A binder for this site on a Wenzhouxiangellaceae gamma-glutamylcyclotransferase has a mixed surface to satisfy. The site is built mostly from beta strands, with aromatic and aliphatic side chains lying close to acidic ones. Covering the greasy groups pays, but any charge or backbone group that loses its water along the way needs a new partner.

The target sequence: MKKSSVHYLAYGSNLHPARLEARLGPVTCLGKVALPGWRLCFDKRGSDGSAKANLRAAPGTGQVAWGAVFRLNRAQYAELDRFEGAGRGYETFWLDLMLAGREQAALTYLSPSHWLTDNTQPYDWYRDLVLAGARYHEFPKDYCAAIARIPAVEDSDTKRAARQNSLLGSTGCAGRGDREEDEKQARKP

The starting design, a 63-residue minibinder: MDEAIAIQRVAYNYLAEKVEENPGEKDPEALYEDVKKEMESKGVSTKKFTFRQLKMLYRVARQ

The two are predicted to dock like this:
């Protein structure tokens, strides 16, 4: 059987197309999706000492997280999995989503508890990437405001911060995606 | 979430192996009890593993 495309659910720094397409080339965006019973957290421990985005299940709470669904071809999926795969603190997780009136499995990446932190904050550029993606996809304004209020710290590595901040000024796929290791880890879903 | 992640890892890996062994098989119903035995052997609770999850993961493994 020939391999078909994969639906990828982004909820973190990969929401913004400038970030995602820099690594994967042009992708098809299928639009935003509500995730009832899920909560966005910045509690995954990054190798750079900062916190990264994660989703936690919150059934019965009325909480709703948001994400964007992209269609990836086989090569793009392999490339994404290389950046997000085992040993980096995220695990593959499949969700059934209603996409265009049909139940479809979508891939995302979630962090198990031993990778979580309770006393570390995201870098400001990382939170700003997540926020920019949420705004790009027009997530509800209250949701975007909540992201904007998440405490964040200045990244003492000013060259890393400058590179990451410049991503929001870019359009198209000029780069090849050979980013520094800390950028790879900062690109968690 | 640790439990849910572990369920999918163990079940998916088992199902992917079975798809490789029998690529023509298209009905995973016979595998439900076998997946649960594999989960138990790995120390993963089967209480939250549903037939719907089996079918989803099998479909994913075949792609």
């Amino acid at each position: 059987m020939k391999k078909s495309s994969v639906h990828y659910l982004a909820y973190g720094s990969n929401l913004h197309p400038a970030r995602l397409e820099a690594r994967l080339g042009p992708v098809t965006c299928l639009g935003k999706v509500a995730l009832p019973g899920w909560r966005l957290c910045f509690d995954k421990r990054g190798s750079d000492g900062s916190a990264k985005a994660n989703l936690r299940a919150a059934p019965g709470t009325g909480q709703v997280a948001w994400g964007a669904v992209f269609r990836l071809n086989r090569a793009q999926y392999a490339e994404l999995d290389r950046f997000e795969g085992a040993g980096r603190g995220y695990e593959t997780f499949w969700l059934d989503l209603m996409l265009a009136g049909r139940e479809q499995a979508a891939l995302t990446y979630l962090s198990p508890s031993h990778w979580l932190t309770d006393n570390t904050q995201p870098y400001d550029w990382y939170r700003d990437l997540v926020l920019a993606g949420a705004r790009y996809h027009e997530f509800p304004k209250d949701y975007c405001a909540a992201i904007a209020r998440i405490p964040a710290v200045e990244d003492s590595d000013t060259k890393r911060a400058a590179r990451q901040n410049s991503l929001l000024g870019s359009t198209g796929c000029a780069g090849r995606g050979d980013r520094e290791e800390d950028e790879k880890q900062a690109r968690k879903p | 979430m640790d439990e849910a992640i572990a369920i999918q890892r163990v079940a998916y890996n088992y199902l992917a192996e079975k798809v490789e062994e029998n690529p023509g098989e298209k009905d995973p119903e016979a595998l439900y009890e076998d997946v649960k035995k594999e989960m138990e052997s790995k120390g993963v609770s089967t209480k939250k593993f549903t037939f719907r999850q089996l079918k989803m993961l099998y479909r994913v493994a075949r792609q």

The structures and binding effects described here are all computed, not measured.

At the outset, the binder's Met1 and first helix lie across target Trp38, Phe93, Leu110 and their neighbours, while its third helix meets target Trp94, Asp96 and Glu103. Each mutant is made from the best design so far, called the parent, and compared with it.

Against the target, the D2E/R59Y/Q63V mutant is predicted to perform far worse than the parent. In the parent, binder Asp2 hydrogen-bonds to target Ser113, binder Arg59 forms a salt bridge with target Asp96, and the binder's terminal Gln63 grazes target Lys3. The mutant cannot be placed reliably, so there are no new contacts to read. Tyrosine cannot replace arginine's charge, but the damage could come from any of the swaps.

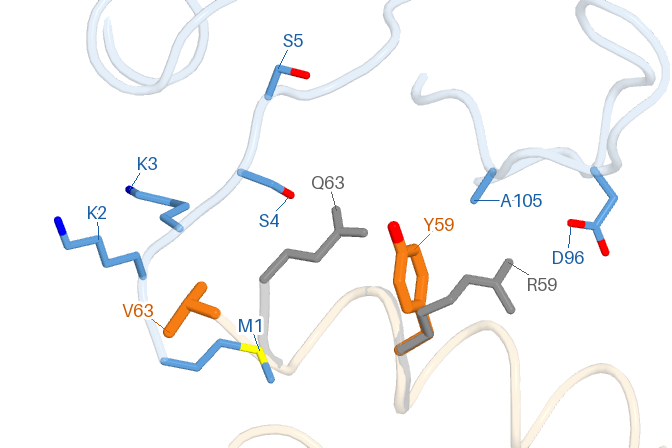
R59Y and Q63V, overlaid on the parent's pose near target Lys3, Asp96 and Ala105, with old side chains gray, new ones orange and target residues blue. In every panel, a dashed line is a polar contact in that particular model; the description keeps to bonds found in a majority of the models.

Predicted affinity following I5D/V60I/Q63L falls steeply from the parent's, and again no dependable pose emerges. Binder Ile5 had rested against target Glu91, Leu110 and Pro112, and binder Val60 against target Trp94. Putting aspartate beside both nonpolar groups and another acid looks costly, though this mutant cannot separate that from its other changes.

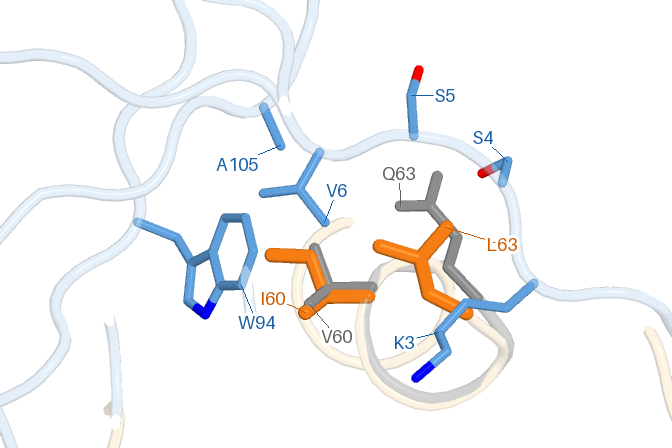
V60I and Q63L, overlaid on the parent's pose near target Lys3, Trp94 and Ala105.

I5A makes the binder's modelled binding far worse, leaving it without a trustworthy placement. Alanine adds no charge and suits a helix well, so the likely problem is missing bulk: a methyl group cannot fill the space isoleucine occupied against target Leu110 and Pro112.

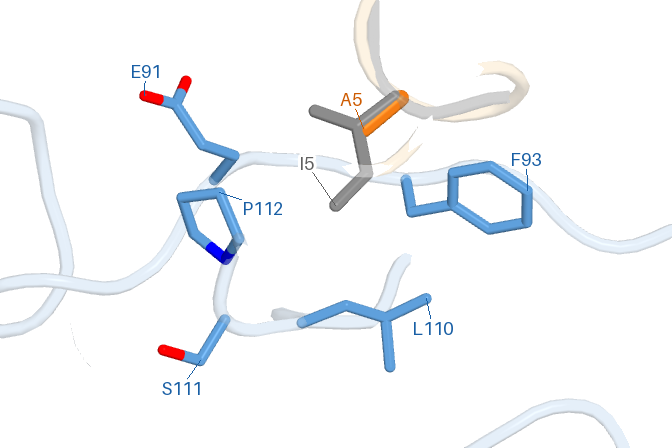
I5A, overlaid on the parent's pose near target Glu91, Leu110 and Pro112.

Under Q8N, interaction with the target is predicted to be favoured. In the binder's first helix, Asn8 does what glutamine did, lying against target Phe93 and Trp94 and hydrogen-bonding to the Trp94 backbone. What is new is that binder Tyr12, a turn further along, also meets that tryptophan. The same amide on a shorter tether may let the helix settle closer. This mutant becomes the parent.

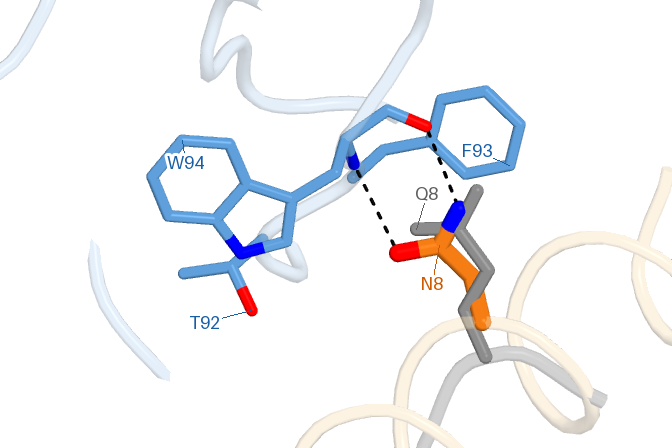
Q8N beside target Thr92, Phe93 and Trp94.

With M56K, computed binding comes out weaker than the parent's. Met56, in the binder's third helix, sat against target Trp94, Leu95 and Ala105. Lysine gains a salt bridge to target Asp96 and a hydrogen bond to the Trp94 backbone, but leaves Leu95 and Ala105. Binder Arg59 meanwhile loses its own bridge to Asp96, and contacts with target Pro112 and Lys3 lapse. The swap seems to trade nonpolar contact for a charge pairing the binder already had.

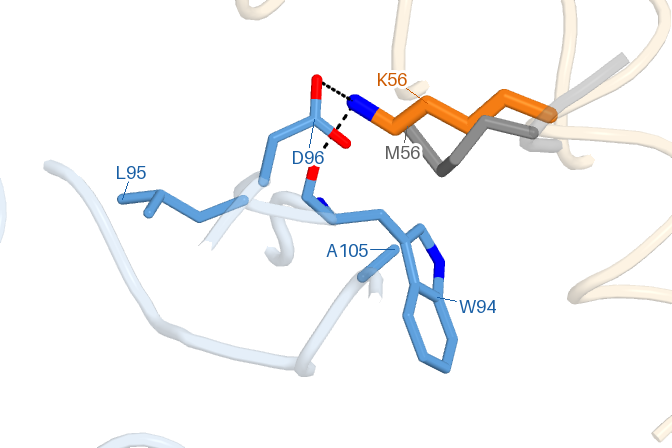
M56K beside target Trp94, Leu95, Asp96 and Ala105.

Next to the parent, the R52Y mutant is expected to bind far worse. Arg52, also in the binder's third helix, formed a salt bridge with target Glu103, whereas tyrosine finds no lasting partner. The binder shifts and loses contacts with target Pro112 and Lys3, which suggests that the charge pair helps hold this parent in register.

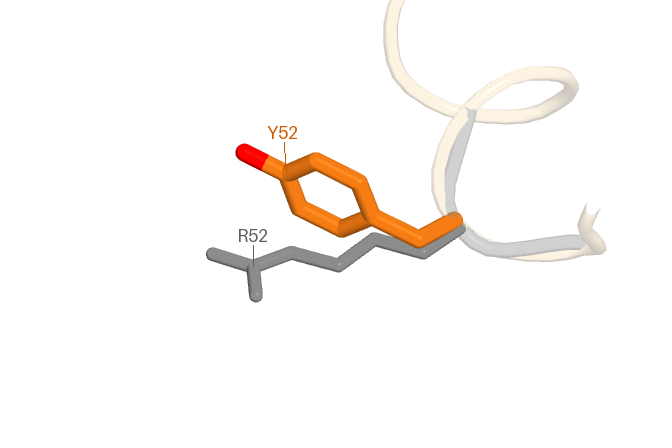
R52Y, with the parent overlaid on the mutant's pose and no target residue near enough to draw.

The D2E mutant performs far worse than the parent in the predictions. At the start of the binder's first helix, Asp2 hydrogen-bonds to both the side chain and the backbone of target Ser113 and touches target Pro112. Glutamate keeps the side-chain bond but loses the backbone bond and the proline, while binder Met1 trades target Ala57 for Leu110. The charge is unchanged, so the extra methylene probably spoils the geometry.

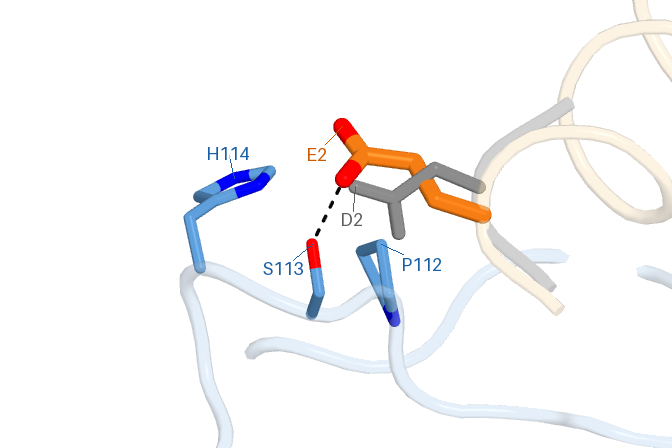
D2E beside target Pro112, Ser113 and His114.

Modelled affinity following D2S drops sharply relative to the parent. The binder adopts a different pose, in which Ser2 only brushes target Tyr90 and the bonds to target Ser113 are gone. Being small and polar is apparently not enough to stand in for a carboxylate.

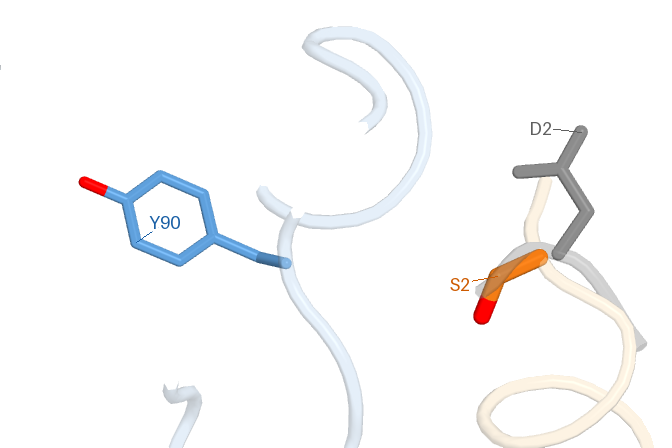
D2S near target Tyr90, with the parent overlaid on the mutant's pose.

D2L makes the design a much poorer predicted binder. It too docks differently, with Leu2 against target Leu35 and Leu95 and its backbone hydrogen-bonded to target Trp38. Leucine has roughly aspartate's shape, but its side chain cannot bond to target Ser113. Together, the swaps at this position suggest a need for both aspartate's carboxylate and its short reach.

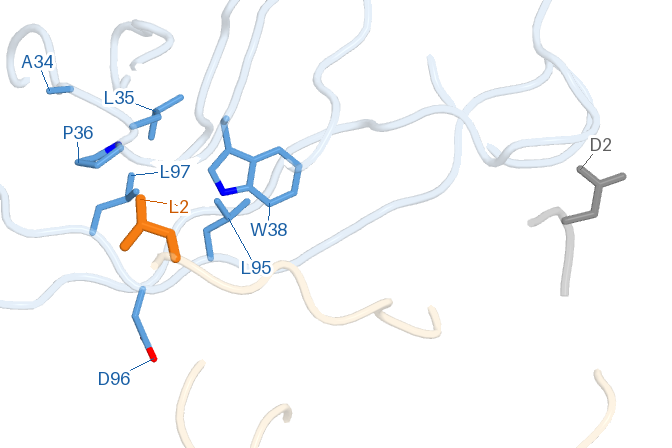
D2L near target Leu35, Trp38 and Leu95, with the parent overlaid on the mutant's pose.

Under I5K, the modelled interaction is strongly disfavoured. The parent's Ile5 nestles among target Glu91, Phe93, Leu110 and Pro112. Lysine might conceivably pair with that glutamate, but the binder moves instead, placing Lys5 against target Asp81 and Ala86 with a hydrogen bond to the backbone of Glu84. As with alanine, the loss of a bulky nonpolar side chain is the likely cause.

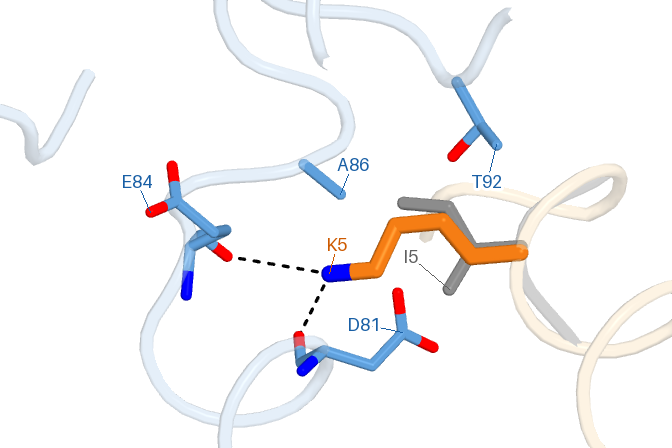
I5K near target Asp81, Glu84 and Ala86, with the parent overlaid on the mutant's pose.

With A4K, predicted binding comes out far weaker than the parent's. Ala4, in the binder's first helix, lay against target Phe93, and the mutant yields no reliable pose. A plausible reading is that the aromatic patch of target Trp38 and Phe93 offers a lysine too little in return for shedding its water.

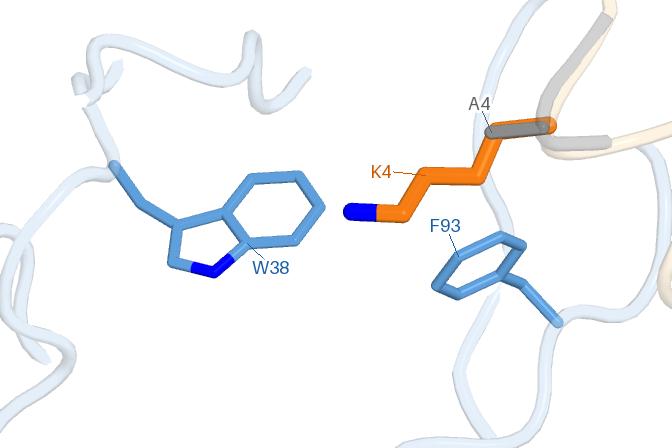
A4K, overlaid on the parent's pose near target Trp38 and Phe93.

Compared with the parent, the M56R mutant is computed to bind far worse. Arginine forms a salt bridge with target Asp96 but gives up methionine's contacts with target Trp94, Leu95 and Ala105. This echoes the lysine result: reaching the acid does not seem to repay uncovering the nonpolar surface next to it.

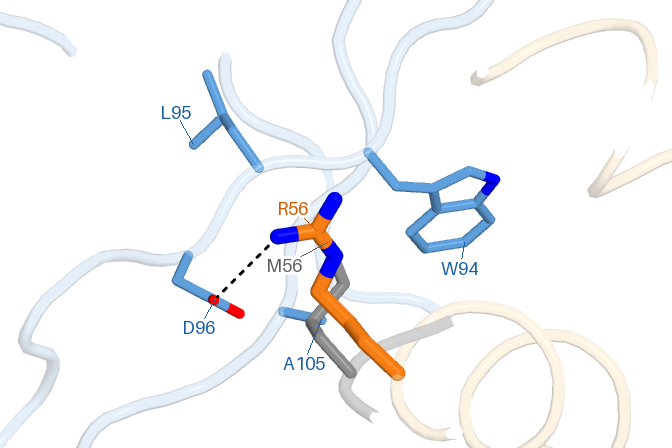
M56R beside target Trp94, Leu95, Asp96 and Ala105.

Against the target, M1F/E20R/Q63E is predicted to perform far worse than the parent. At binder position 1, phenylalanine keeps target Ala57 and picks up Arg56 and Leu110, but loses methionine's contact with Trp38. Binder Glu20 had only skimmed the target's Met1, and Arg20 holds on to nothing. At the binder's tail, Glu63 loses the backbone hydrogen bond that Gln63 made with target Lys3. Both ends of the binder lose something, so the blame cannot be assigned.

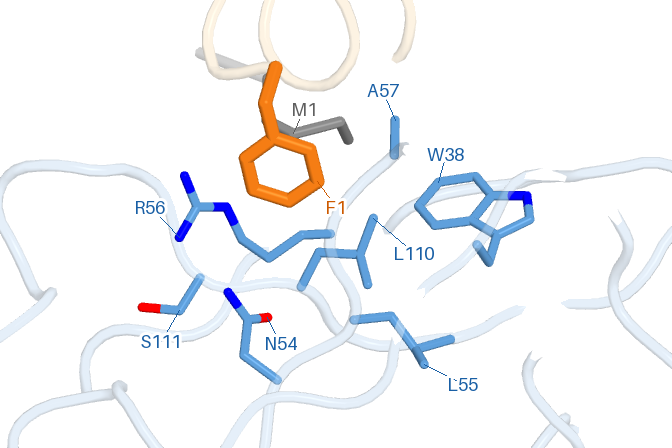
M1F beside target Trp38, Arg56, Ala57 and Leu110.

Expected affinity following R52N decreases greatly from the parent's. Short, neutral asparagine makes no stable contact where arginine bridged to target Glu103. The pose slips, and binder Gln63 no longer rests on target Lys3. Since tyrosine fared similarly, the lost salt bridge is the simplest explanation.

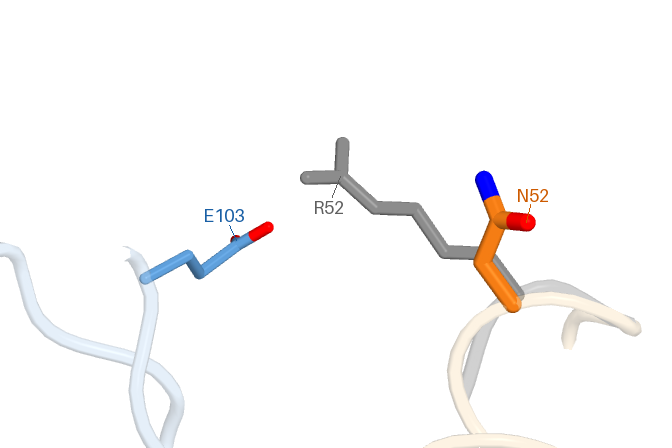
R52N with target Glu103.

V60A makes the binder bind better, according to the prediction. In the third helix, Ala60 still touches target Trp94 as valine did, and its backbone now hydrogen-bonds to target Lys3. The gain comes despite binder Ile5 losing target Pro112 and binder Met56 losing target Ala105. The smaller side chain may allow a closer approach, and alanine also favours helices more than valine does. V60A joins Q8N in the parent.

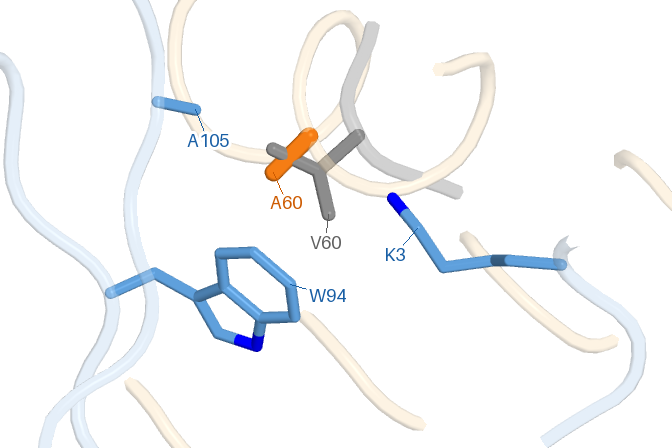
V60A beside target Lys3, Trp94 and Ala105.

Under M1P/A4M/M56L, the computed interaction is favoured over the parent's. Binder Met1 had covered target Trp38, Ala57 and Phe93. Pro1 makes no lasting contact, but binder Met4 takes over that whole patch, where alanine had only grazed Phe93. A methionine anchored in a helix may be better organised for the job than one on a loose terminus. Binder Leu56 keeps target Leu95 and Asp96 while exchanging Trp94 for Ala105, and binder Ile5 loses target Phe93. No swap can be credited individually, and all three pass into the parent.

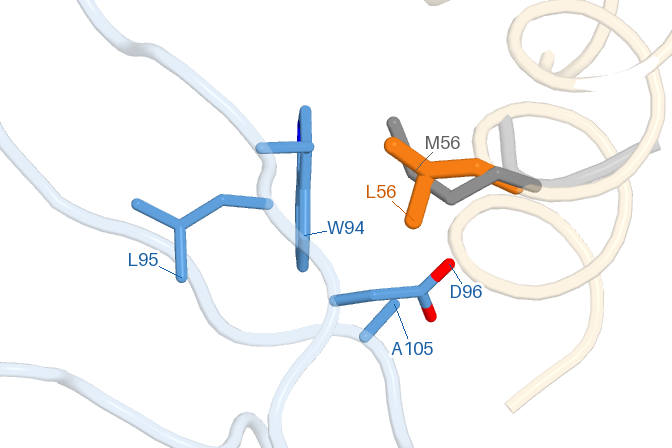
M56L beside target Trp94, Leu95, Asp96 and Ala105.

With R59K, predicted binding comes out about equal to the parent's. By now binder Arg59 forms salt bridges with both target Asp96 and Glu103. Lysine keeps the Asp96 bridge, hydrogen-bonds to the Glu103 backbone and touches target Ala105, while binder Arg52 regains its bridge to Glu103. Both acids still have partners, which may explain the tie. The parent keeps Arg59.

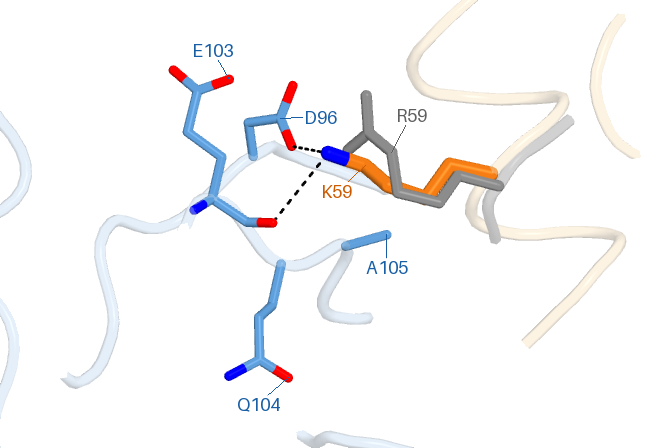
R59K beside target Asp96, Glu103 and Ala105.

The best design overall is therefore M1P/A4M/Q8N/M56L/V60A, which has a confidently modelled interface and is predicted to bind far better than the starting design.

Its sequence: PDEMIAINRVAYNYLAEKVEENPGEKDPEALYEDVKKEMESKGVSTKKFTFRQLKLLYRAARQ

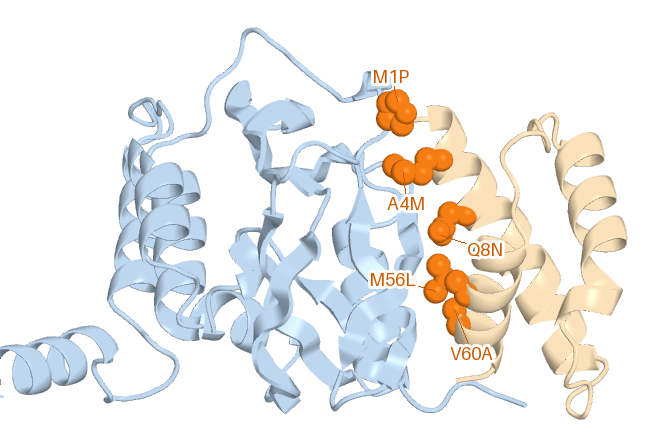
The whole final complex, with the target pale blue, the binder pale orange and side chains that differ from the start shown as orange spheres.

In the binder's first helix, the predictions favour aspartate at position 2 to bond with target Ser113, a bulky nonpolar residue such as isoleucine at 5 against target Leu110 and Pro112, and the short amide of asparagine at 8 for the backbone of target Trp94. They also favour nonpolar cover for target Trp38, Ala57 and Phe93, which methionine can supply from position 4. Binder Arg9 pairs with target Glu91 and binder Tyr12 leans on target Trp94, though neither was varied.

In the third helix, the favoured pattern is a nonpolar residue at 56 and a small alanine at 60, which joins the unvaried Leu57 against target Trp94. Target Asp96 and Glu103 appear to want positive partners, supplied by binder Arg52 and by either arginine or lysine at 59. The predictions argue against lengthening or neutralising binder Asp2, shrinking Ile5, removing the charge at 52, and putting a positive charge at 4, 5 or 56, even where a target acid lies within reach.